# Refining a nanobody against a Rhodospirillales exo-alpha-sialidase

The target was an exo-alpha-sialidase from Rhodospirillales, possibly a single domain of it. All structures and changes in binding described here were computed, not measured.

Target sequence: MTIALVDGFFTEAGSSDQVSLKDRFNLSLHGNFTATVVLQRSFDRGVTWHAVEALTAPIQTTGDEPEAYVNYRLSCTSYTAGPVFYRLSQ

Starting nanobody: DVQLVESGGGSVQAGGSLRLSCAASGRTSSLFLMAWFRQAPGKEREFVVAIFVRSGEASYADSVKGRFTISVDNAKDTVYLQMNSLKPEDTAVYYCAAITRDRRRRNKFEYWGLGTQVTVSS

Backbone model:
Amino acid sequence: MTIALVDGFFTEAGSSDQVSLKDRFNLSLHGNFTATVVLQRSFDRGVTWHAVEALTAPIQTTGDEPEAYVNYRLSCTSYTAGPVFYRLSQ
Amino acid sequence: DVQLVESGGGSVQAGGSLRLSCAASGRTSSLFLMAWFRQAPGKEREFVVAIFVRSGEASYADSVKGRFTISVDNAKDTVYLQMNSLKPEDTAVYYCAAITRDRRRRNKFEYWGLGTQVTVSS
Repeated sequence: MTIALVDGFFTEAGSSDQVSLKDRFNLSLHGNFTATVVLQRSFDRGVTWHAVEALTAPIQTTGDEPEAYVNYRLSCTSYTAGPVFYRLSQ
Repeated sequence: DVQLVESGGGSVQAGGSLRLSCAASGRTSSLFLMAWFRQAPGKEREFVVAIFVRSGEASYADSVKGRFTISVDNAKDTVYLQMNSLKPEDTAVYYCAAITRDRRRRNKFEYWGLGTQVTVSS
């Protein structure tokens, strides 16, 4: 089984690396933070990005992507305090 | 550019305490964020705690809150992890990690130690 993984942290506004995800995937945000992180996806290999969900608190959850060749990333659109630790994986 | 050396690991009975040290050398004036991770056999590496070197603000994993305390001694470029009320589940290799200010936008820890073993017997 091939593992797709993007993990890291935010200490300011910015974006994670992107990862191709299909079907069920994991999303984790943790830490003691005040920030807005937006799960985004791209249908054009990272040229344009579309918001899927805005997250403002720690969360452990899953997503489901029915279409092939969709890239995901996390974008910290506002940051007051952190770090924000994140993981996107399958 | 930065080297990290952990020490203070060992064996202890459940309920006991240990104090880990992570000594940094090299471009230590650039240190921005330091962290402890741990990895038990057959498990993924797990976040334990992080500390902003300048401010001393810290963020703990839920599993260690109230039992572990991180601190930084900037005069010695050393981070300490005081581990109290240890449980067998805390048994792991503990790794120190760091990132410098000029690399903080990379969103990943760039520097890692080789780890120190902590074993907690029931």

Residues are numbered sequentially along each chain, without an antibody numbering scheme.

The starting nanobody sat against the target's strands and neighboring loops, using its framework and all three binding loops (CDR1 to CDR3). Its Leu33, Ile99, Asn107 and Phe109 gathered around target Phe9, while its Phe47, Ala50 and Phe109 met target Phe85. Beside this hydrophobic patch, binder Phe32 and Phe52 rested on target Thr11. Salt bridges linked the basic residues of CDR3 to target Asp7 and Glu12, and framework Glu44 to target Arg87.

Each step made substitutions in the best design so far, called the parent, and was judged against it.

## 1. Ser59Met/Phe109Val

In CDR2, Ser59 hydrogen-bonded to the backbone of target Asn32, and in CDR3, Phe109 lay against target Phe9 and Phe85. Replacing both was predicted to weaken binding, so the parent stayed. The variant could not be placed reliably. Methionine lacks serine's hydroxyl and valine covers less surface than phenylalanine, so either could have been responsible.

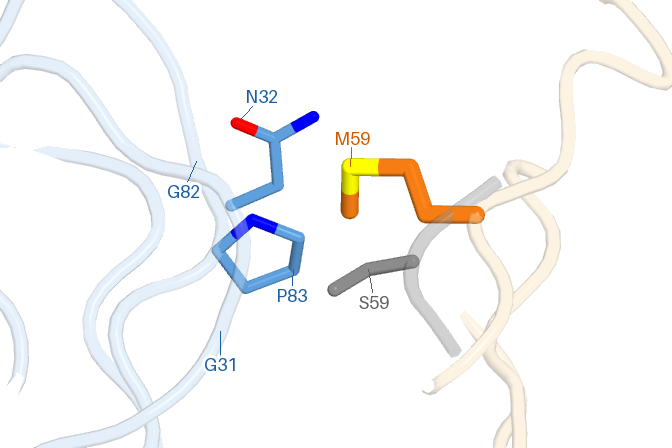
Ser59Met near target Gly31, Asn32, Gly82 and Pro83, with the old side chain gray, the new one orange and target residues blue. These views use one predicted model apiece and draw its polar contacts as dashes; the description keeps to bonds found in a majority of the models.

## 2. Ser59Asp/Arg104Glu

Acidic residues replaced Ser59, the partner of target Asn32, and Arg104, which formed a salt bridge with target Glu12. The calculation disfavored the pair and left its contacts uncertain. Glutamate may have repelled target Glu12, though the aspartate could also have cost a hydrogen bond.

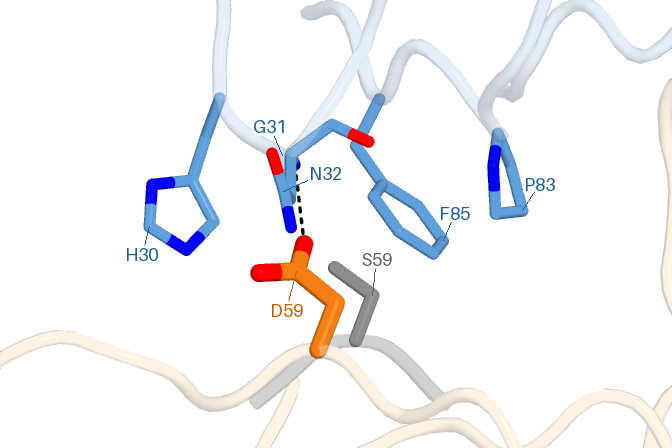
Ser59Asp near target His30, Gly31, Asn32, Pro83 and Phe85.

## 3. Ile99Met/Asn107Val

Both original residues touched target Phe9. Asn107 also made a backbone-to-backbone hydrogen bond with it and bonded to the backbone of target Ser15. Binding was predicted to weaken, and no trustworthy pose emerged. Valine has no polar side-chain group, which plausibly suited this hydrogen-bonding site poorly, but the methionine's effect could not be separated.

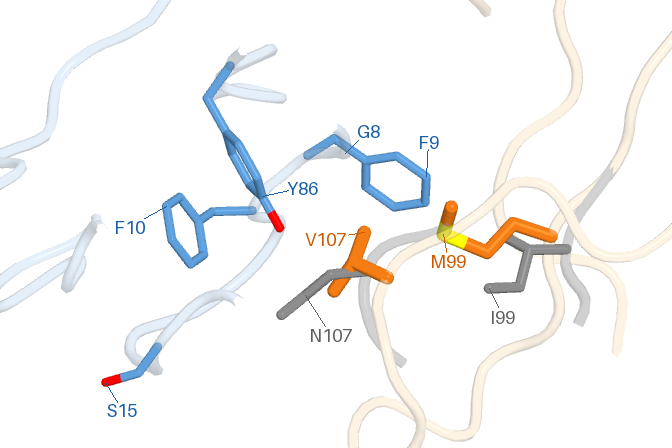
Asn107Val and Ile99Met laid onto the parent's pose, near target Phe9, Ser15 and Tyr86.

## 4. Leu33Asn/Phe52Leu/Arg105Leu

Leu33 contacted target Phe9 and Pro83, Phe52 covered target Thr11, Gly82 and Pro83, and Arg105 paired with target Glu12. The triple substitution was disfavored by the calculation, with no dependable structure. It made a hydrophobic contact polar, removed a ring and erased a charge, any of which might explain the loss.

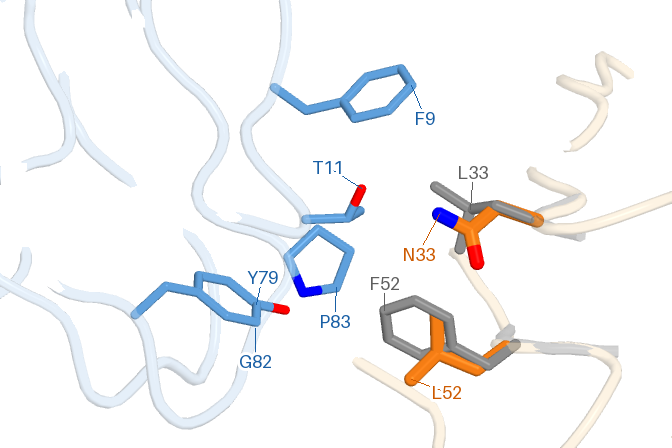
Phe52Leu and Leu33Asn on the parent's pose, near target Phe9, Thr11, Gly82 and Pro83.

## 5. Arg104Tyr/Asn107Gln/Lys108Arg

Arg104 and Lys108 formed salt bridges with target Glu12 and Asp7, respectively, while Asn107 held target Phe9 and Ser15. Together the substitutions were predicted to strengthen binding, and this design became the parent.

Tyr104 now leaned on target Glu12. Gln107 kept the asparagine's contacts, reached target Phe10 and Tyr86, and hydrogen-bonded to the latter. Arg108 retained a bond to the backbone of target Asp7 but moved its salt bridge to target Asp17. Glutamine's extra methylene probably gave its amide useful reach, although the gain belonged to all three substitutions together.

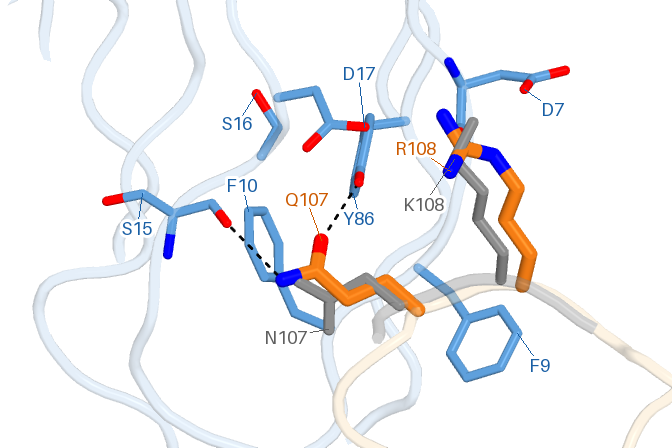
Asn107Gln and Lys108Arg among target Asp7, Phe9, Phe10, Ser15, Asp17 and Tyr86.

## 6. Phe32His/Phe109Tyr

Phe32 in CDR1 rested on target Thr11, and Phe109 on target Phe9 and Phe85. Making both rings more polar was predicted to weaken binding sharply. The geometry was unresolved, but a hydroxyl at binder position 109 may have been costly to bury against two phenylalanines.

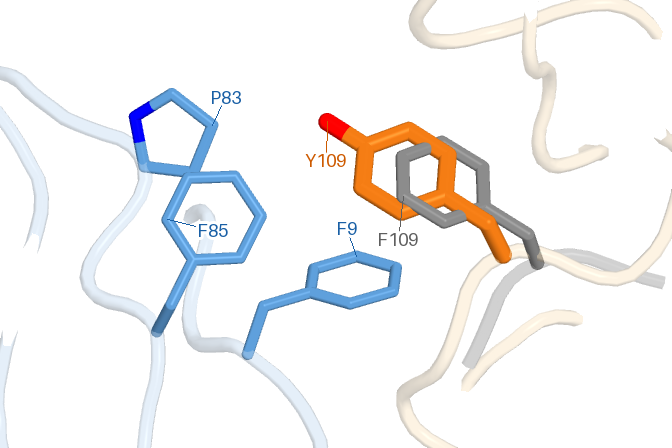
Phe109Tyr beside target Phe9, Pro83 and Phe85.

## 7. Phe32Tyr/Gln107Asn

This step added a hydroxyl to Phe32, next to target Thr11, and shortened Gln107, which reached target Phe10 and Tyr86. The calculation disfavored the combination and gave no reliable placement. Returning to asparagine may have surrendered those farther contacts; the tyrosine's own effect could not be read from the pair.

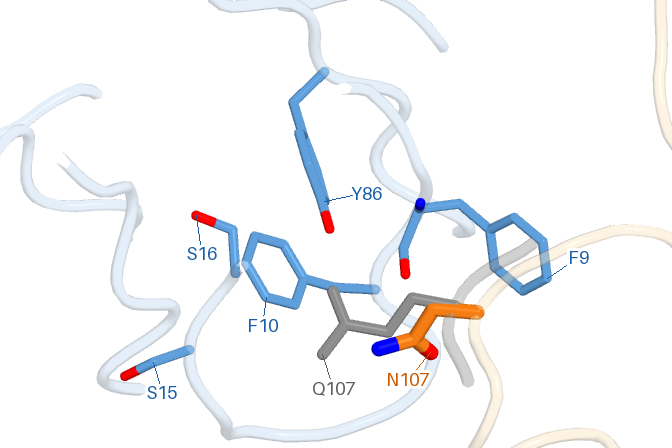
Gln107Asn near target Phe9, Phe10, Ser15, Ser16 and Tyr86.

## 8. Phe32Trp/Arg108Ser

Phe32 touched target Thr11, while Arg108 engaged target Asp7 and Asp17. Predicted binding weakened greatly, and the new contacts could not be established. Tryptophan may have been too bulky for its site, and serine could not have maintained a salt bridge.

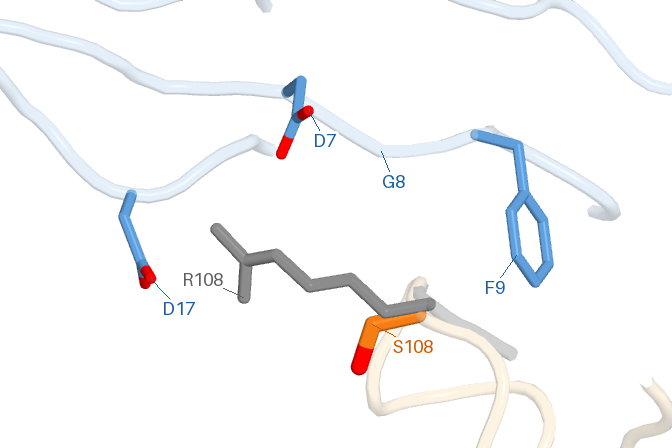
Arg108Ser near target Asp7, Gly8, Phe9 and Asp17.

## 9. Phe109Ile

Only Phe109, the ring spanning target Phe9 and Phe85, was changed. The calculation strongly disfavored isoleucine. Even without a credible pose, a single substitution is informative: isoleucine is also hydrophobic, so the site probably needed the flat shape and reach of a phenyl ring.

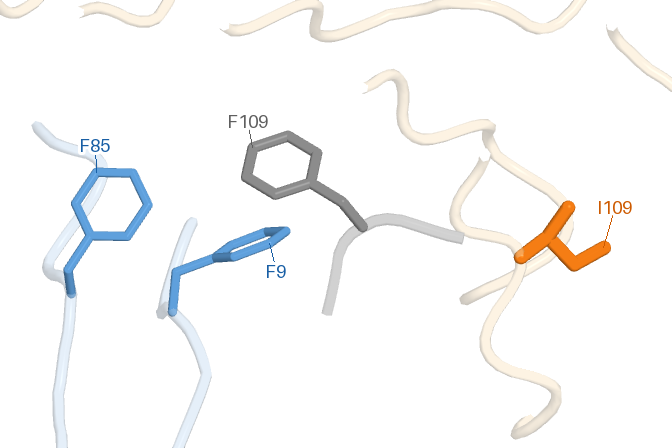
Phe109Ile on the parent's pose, beside target Phe9 and Phe85.

## 10. Ser59His

Ser59, hydrogen-bonded to the backbone of target Asn32, was now replaced alone. Histidine was predicted to weaken binding markedly, and the complex was poorly defined. Along with the methionine and aspartate variants, this suggested that a small hydroxyl side chain fitted best so close to the target's backbone.

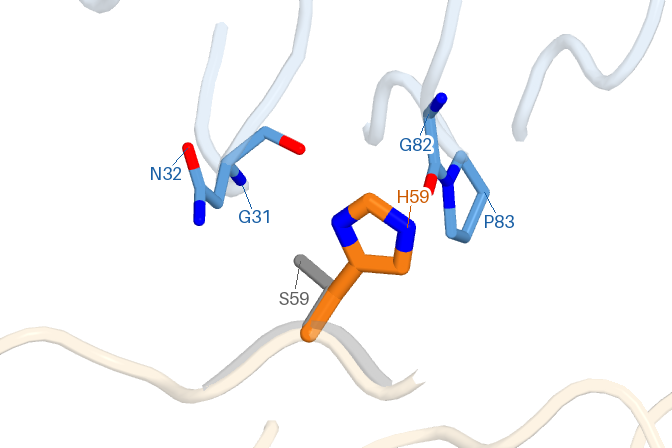
Ser59His on the parent's pose, near target Gly31, Asn32, Gly82 and Pro83.

## 11. Phe32Tyr/Arg105Lys

Phe32 lay against target Thr11, and Arg105 made a salt bridge with target Glu12. The calculation favored these substitutions, and both were carried forward.

Tyr32 preserved the packing and added a hydrogen bond to target Thr11, whereas Lys105 only grazed target Glu12. Threonine offers both a methyl and a hydroxyl, so tyrosine plausibly matched it better, though the lysine may have contributed. Phe32Tyr had also appeared in step 7, which pointed to Gln107Asn as the likelier liability there.

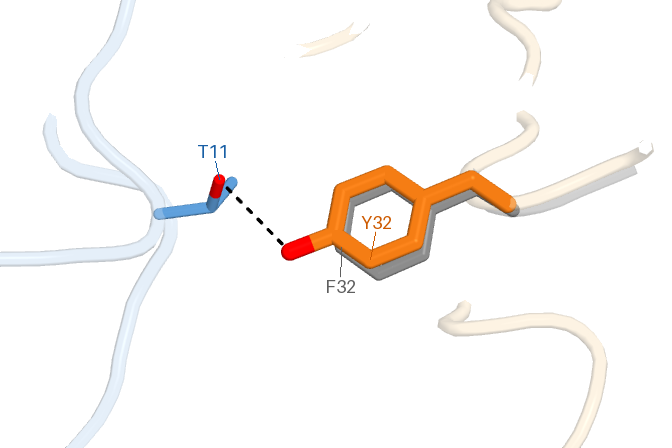
Phe32Tyr beside target Thr11.

## 12. Glu57Phe/Gln107Met

Glu57 in CDR2 just brushed target Ala81, while Gln107 hydrogen-bonded to target Phe9, Ser15 and Tyr86. A large weakening of binding was predicted, without a clear pose. Methionine is about as long as glutamine but lacks its amide, suggesting that reach alone was insufficient. The new phenylalanine might also have interfered.

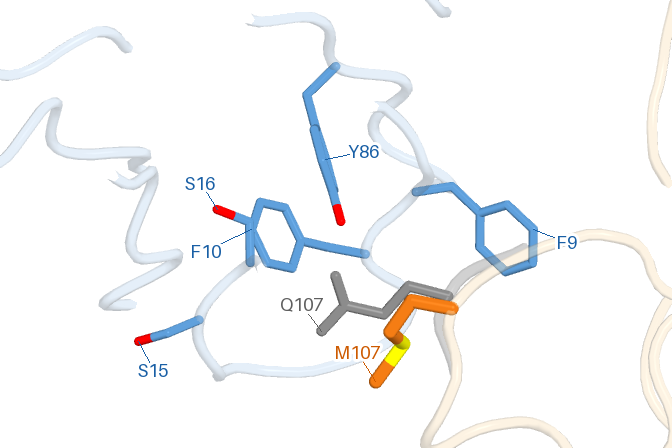
Gln107Met on the parent's pose, near target Phe9, Phe10, Ser15 and Tyr86.

## 13. Tyr104Trp/Phe109Tyr

In this parent, Tyr104 both touched and hydrogen-bonded to target Glu12, and Phe109 still met target Phe9 and Phe85. Enlarging both was heavily disfavored by the calculation, leaving the contacts unknown. Phe109Tyr had now featured in two large losses, which cast suspicion on it, but tryptophan also removed a bonding hydroxyl.

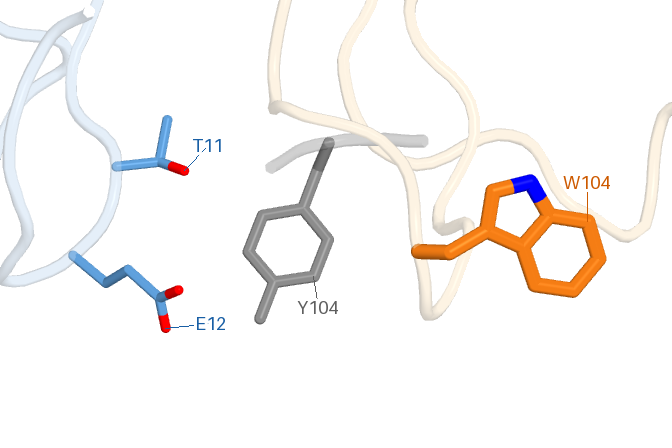
Tyr104Trp on the parent's pose, beside target Thr11 and Glu12.

## 14. Tyr32Thr

Tyr32 supplied both packing and a hydrogen bond to target Thr11. Threonine in its place was predicted to weaken binding severely. No reliable structure resulted, but a hydroxyl on so short a side chain probably could not span the gap, and the ring's surface was gone.

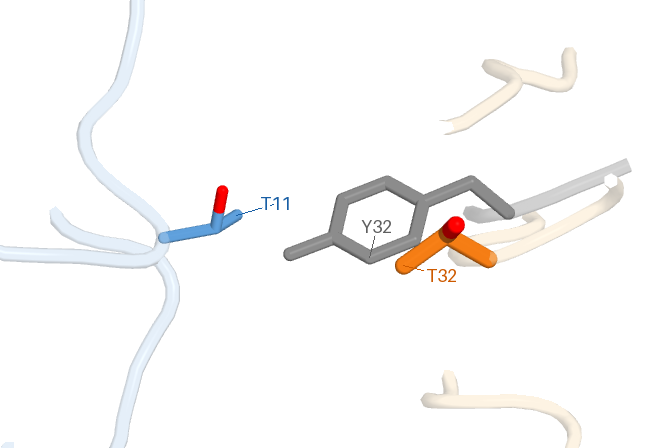
Tyr32Thr beside target Thr11.

## 15. Tyr32Asn/Gln107Ser

Smaller polar residues replaced Tyr32, bonded to target Thr11, and Gln107, which contacted target Phe9, Phe10, Ser15 and Tyr86. The calculation strongly disfavored the variant and could not settle its position. Both replacements can form hydrogen bonds, so lost length and packing were likelier causes than polarity.

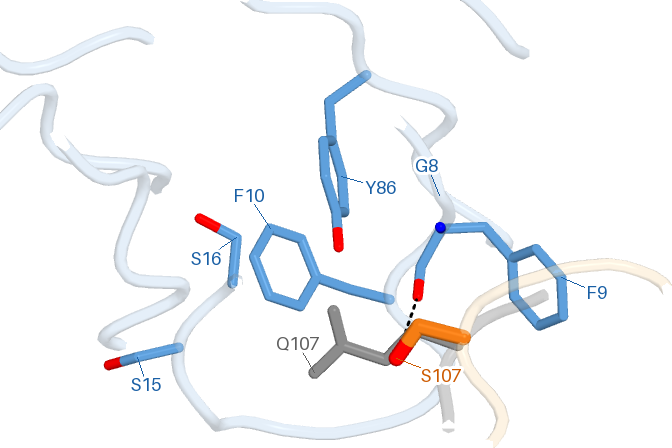
Gln107Ser near target Phe9, Phe10, Ser15 and Tyr86.

## 16. Ile99Val

Ile99, near the start of CDR3, pressed against target Phe9. Trimming it by one carbon was predicted to strengthen binding, and Val99 entered the parent. The valine made only marginal contact with target Phe9, so the contacts did not explain the gain. Slightly less bulk may have let neighboring residues settle better.

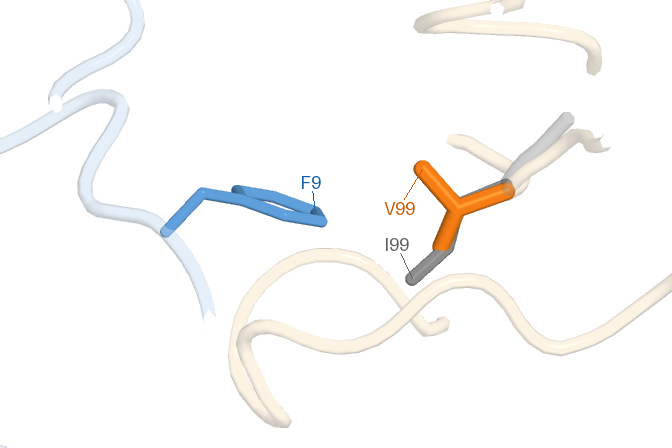
Ile99Val beside target Phe9.

## 17. Gln107Val/Arg108Gly

Gln107 retained its network with target Phe9, Phe10, Ser15 and Tyr86, whereas Arg108 now only skimmed target Asp7 and Phe9. Binding was predicted to become much weaker, and the arrangement was uncertain. Valine again removed an amide, and glycine may have loosened CDR3.

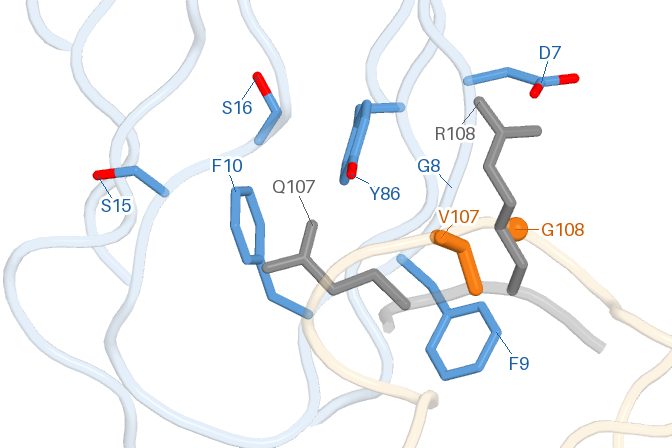
Gln107Val and Arg108Gly near target Asp7, Phe9, Phe10, Ser15 and Tyr86.

## 18. Phe52Tyr/Tyr104Arg

Phe52 covered target Thr11, Gly82 and Pro83, and Tyr104 lay hydrogen-bonded against target Glu12. This pair was strongly disfavored by the calculation.

Tyr52 gained hydrogen bonds to target Tyr79 and the backbone of target Gly82 but left target Thr11. Arg104 scarcely reached target Thr11 and Glu12. Elsewhere, binder Lys105 gained packing against target Glu12, but binder Tyr32 lost its bond to target Thr11 and binder Gln107 its packing against target Tyr86. The new hydrogen bonds apparently did not repay losses spread across the interface.

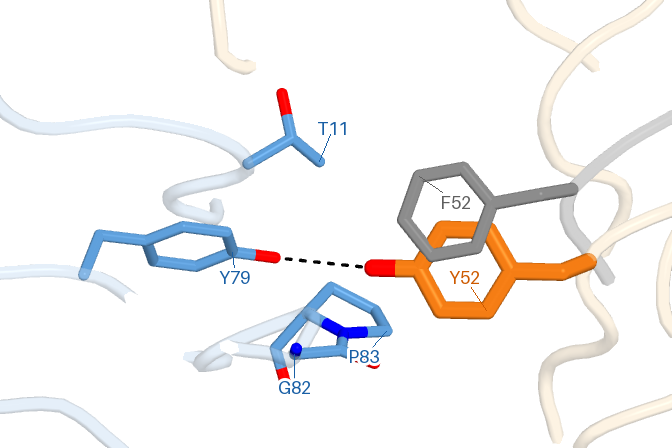
Phe52Tyr among target Thr11, Tyr79, Gly82 and Pro83.

## 19. Glu57Thr/Arg101Glu

Glu57 made only glancing contact with target Ala81, and Arg101 in CDR3 had no consistent target partner. The substitutions were predicted to strengthen binding and were kept. Neither new residue held a steady contact with the target, leaving the gain unexplained; altered loop shape or charge distribution was a possibility.

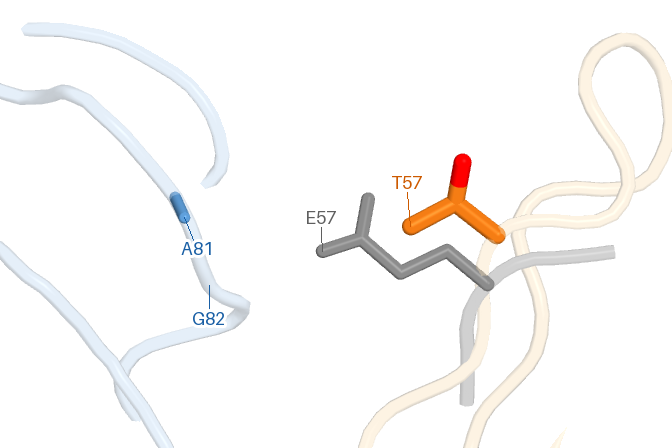
Glu57Thr near target Ala81 and Gly82.

## The final design and what the target wants

Step 19 gave the best design overall: DVQLVESGGGSVQAGGSLRLSCAASGRTSSLYLMAWFRQAPGKEREFVVAIFVRSGTASYADSVKGRFTISVDNAKDTVYLQMNSLKPEDTAVYYCAAVTEDRYKRQRFEYWGLGTQVTVSS

It carried Phe32Tyr/Glu57Thr/Ile99Val/Arg101Glu/Arg104Tyr/Arg105Lys/Asn107Gln/Lys108Arg. The calculation favored it over the start by a wide margin and modelled its interface with confidence.

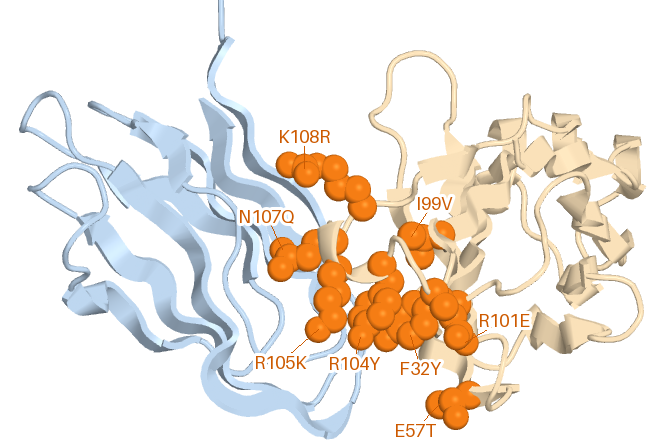
The final complex, with the target pale blue, the binder pale orange and side chains that differ from the start as orange spheres.

The predictions favored a hydrophobic center, with binder Leu33, Phe47, Ala50, Phe52 and Phe109 covering target Phe9, Pro83 and Phe85. The evidence was firmest for Phe109, where isoleucine alone caused a large loss. Binder Phe47 and Ala50 were never varied, nor was Glu44, which paired with target Arg87.

Around that center, they favored polar side chains of particular lengths: a small serine at 59 for the backbone of target Asn32, tyrosines at 32 and 104 for target Thr11 and Glu12, and glutamine at 107 to reach target Ser15 and Tyr86. Basic residues at 105 and 108 ended in salt bridges with target Glu12 and Asp17. Valine was preferred to isoleucine at 99, and the pair Thr57 and Glu101 helped without steady contact.

The predictions argued against replacing binder Phe109, enlarging Ser59, shrinking Tyr32, or shortening Gln107 or removing its amide, though that last lesson rested on combined substitutions. They also cautioned against adding hydrogen bonds at the expense of established contacts.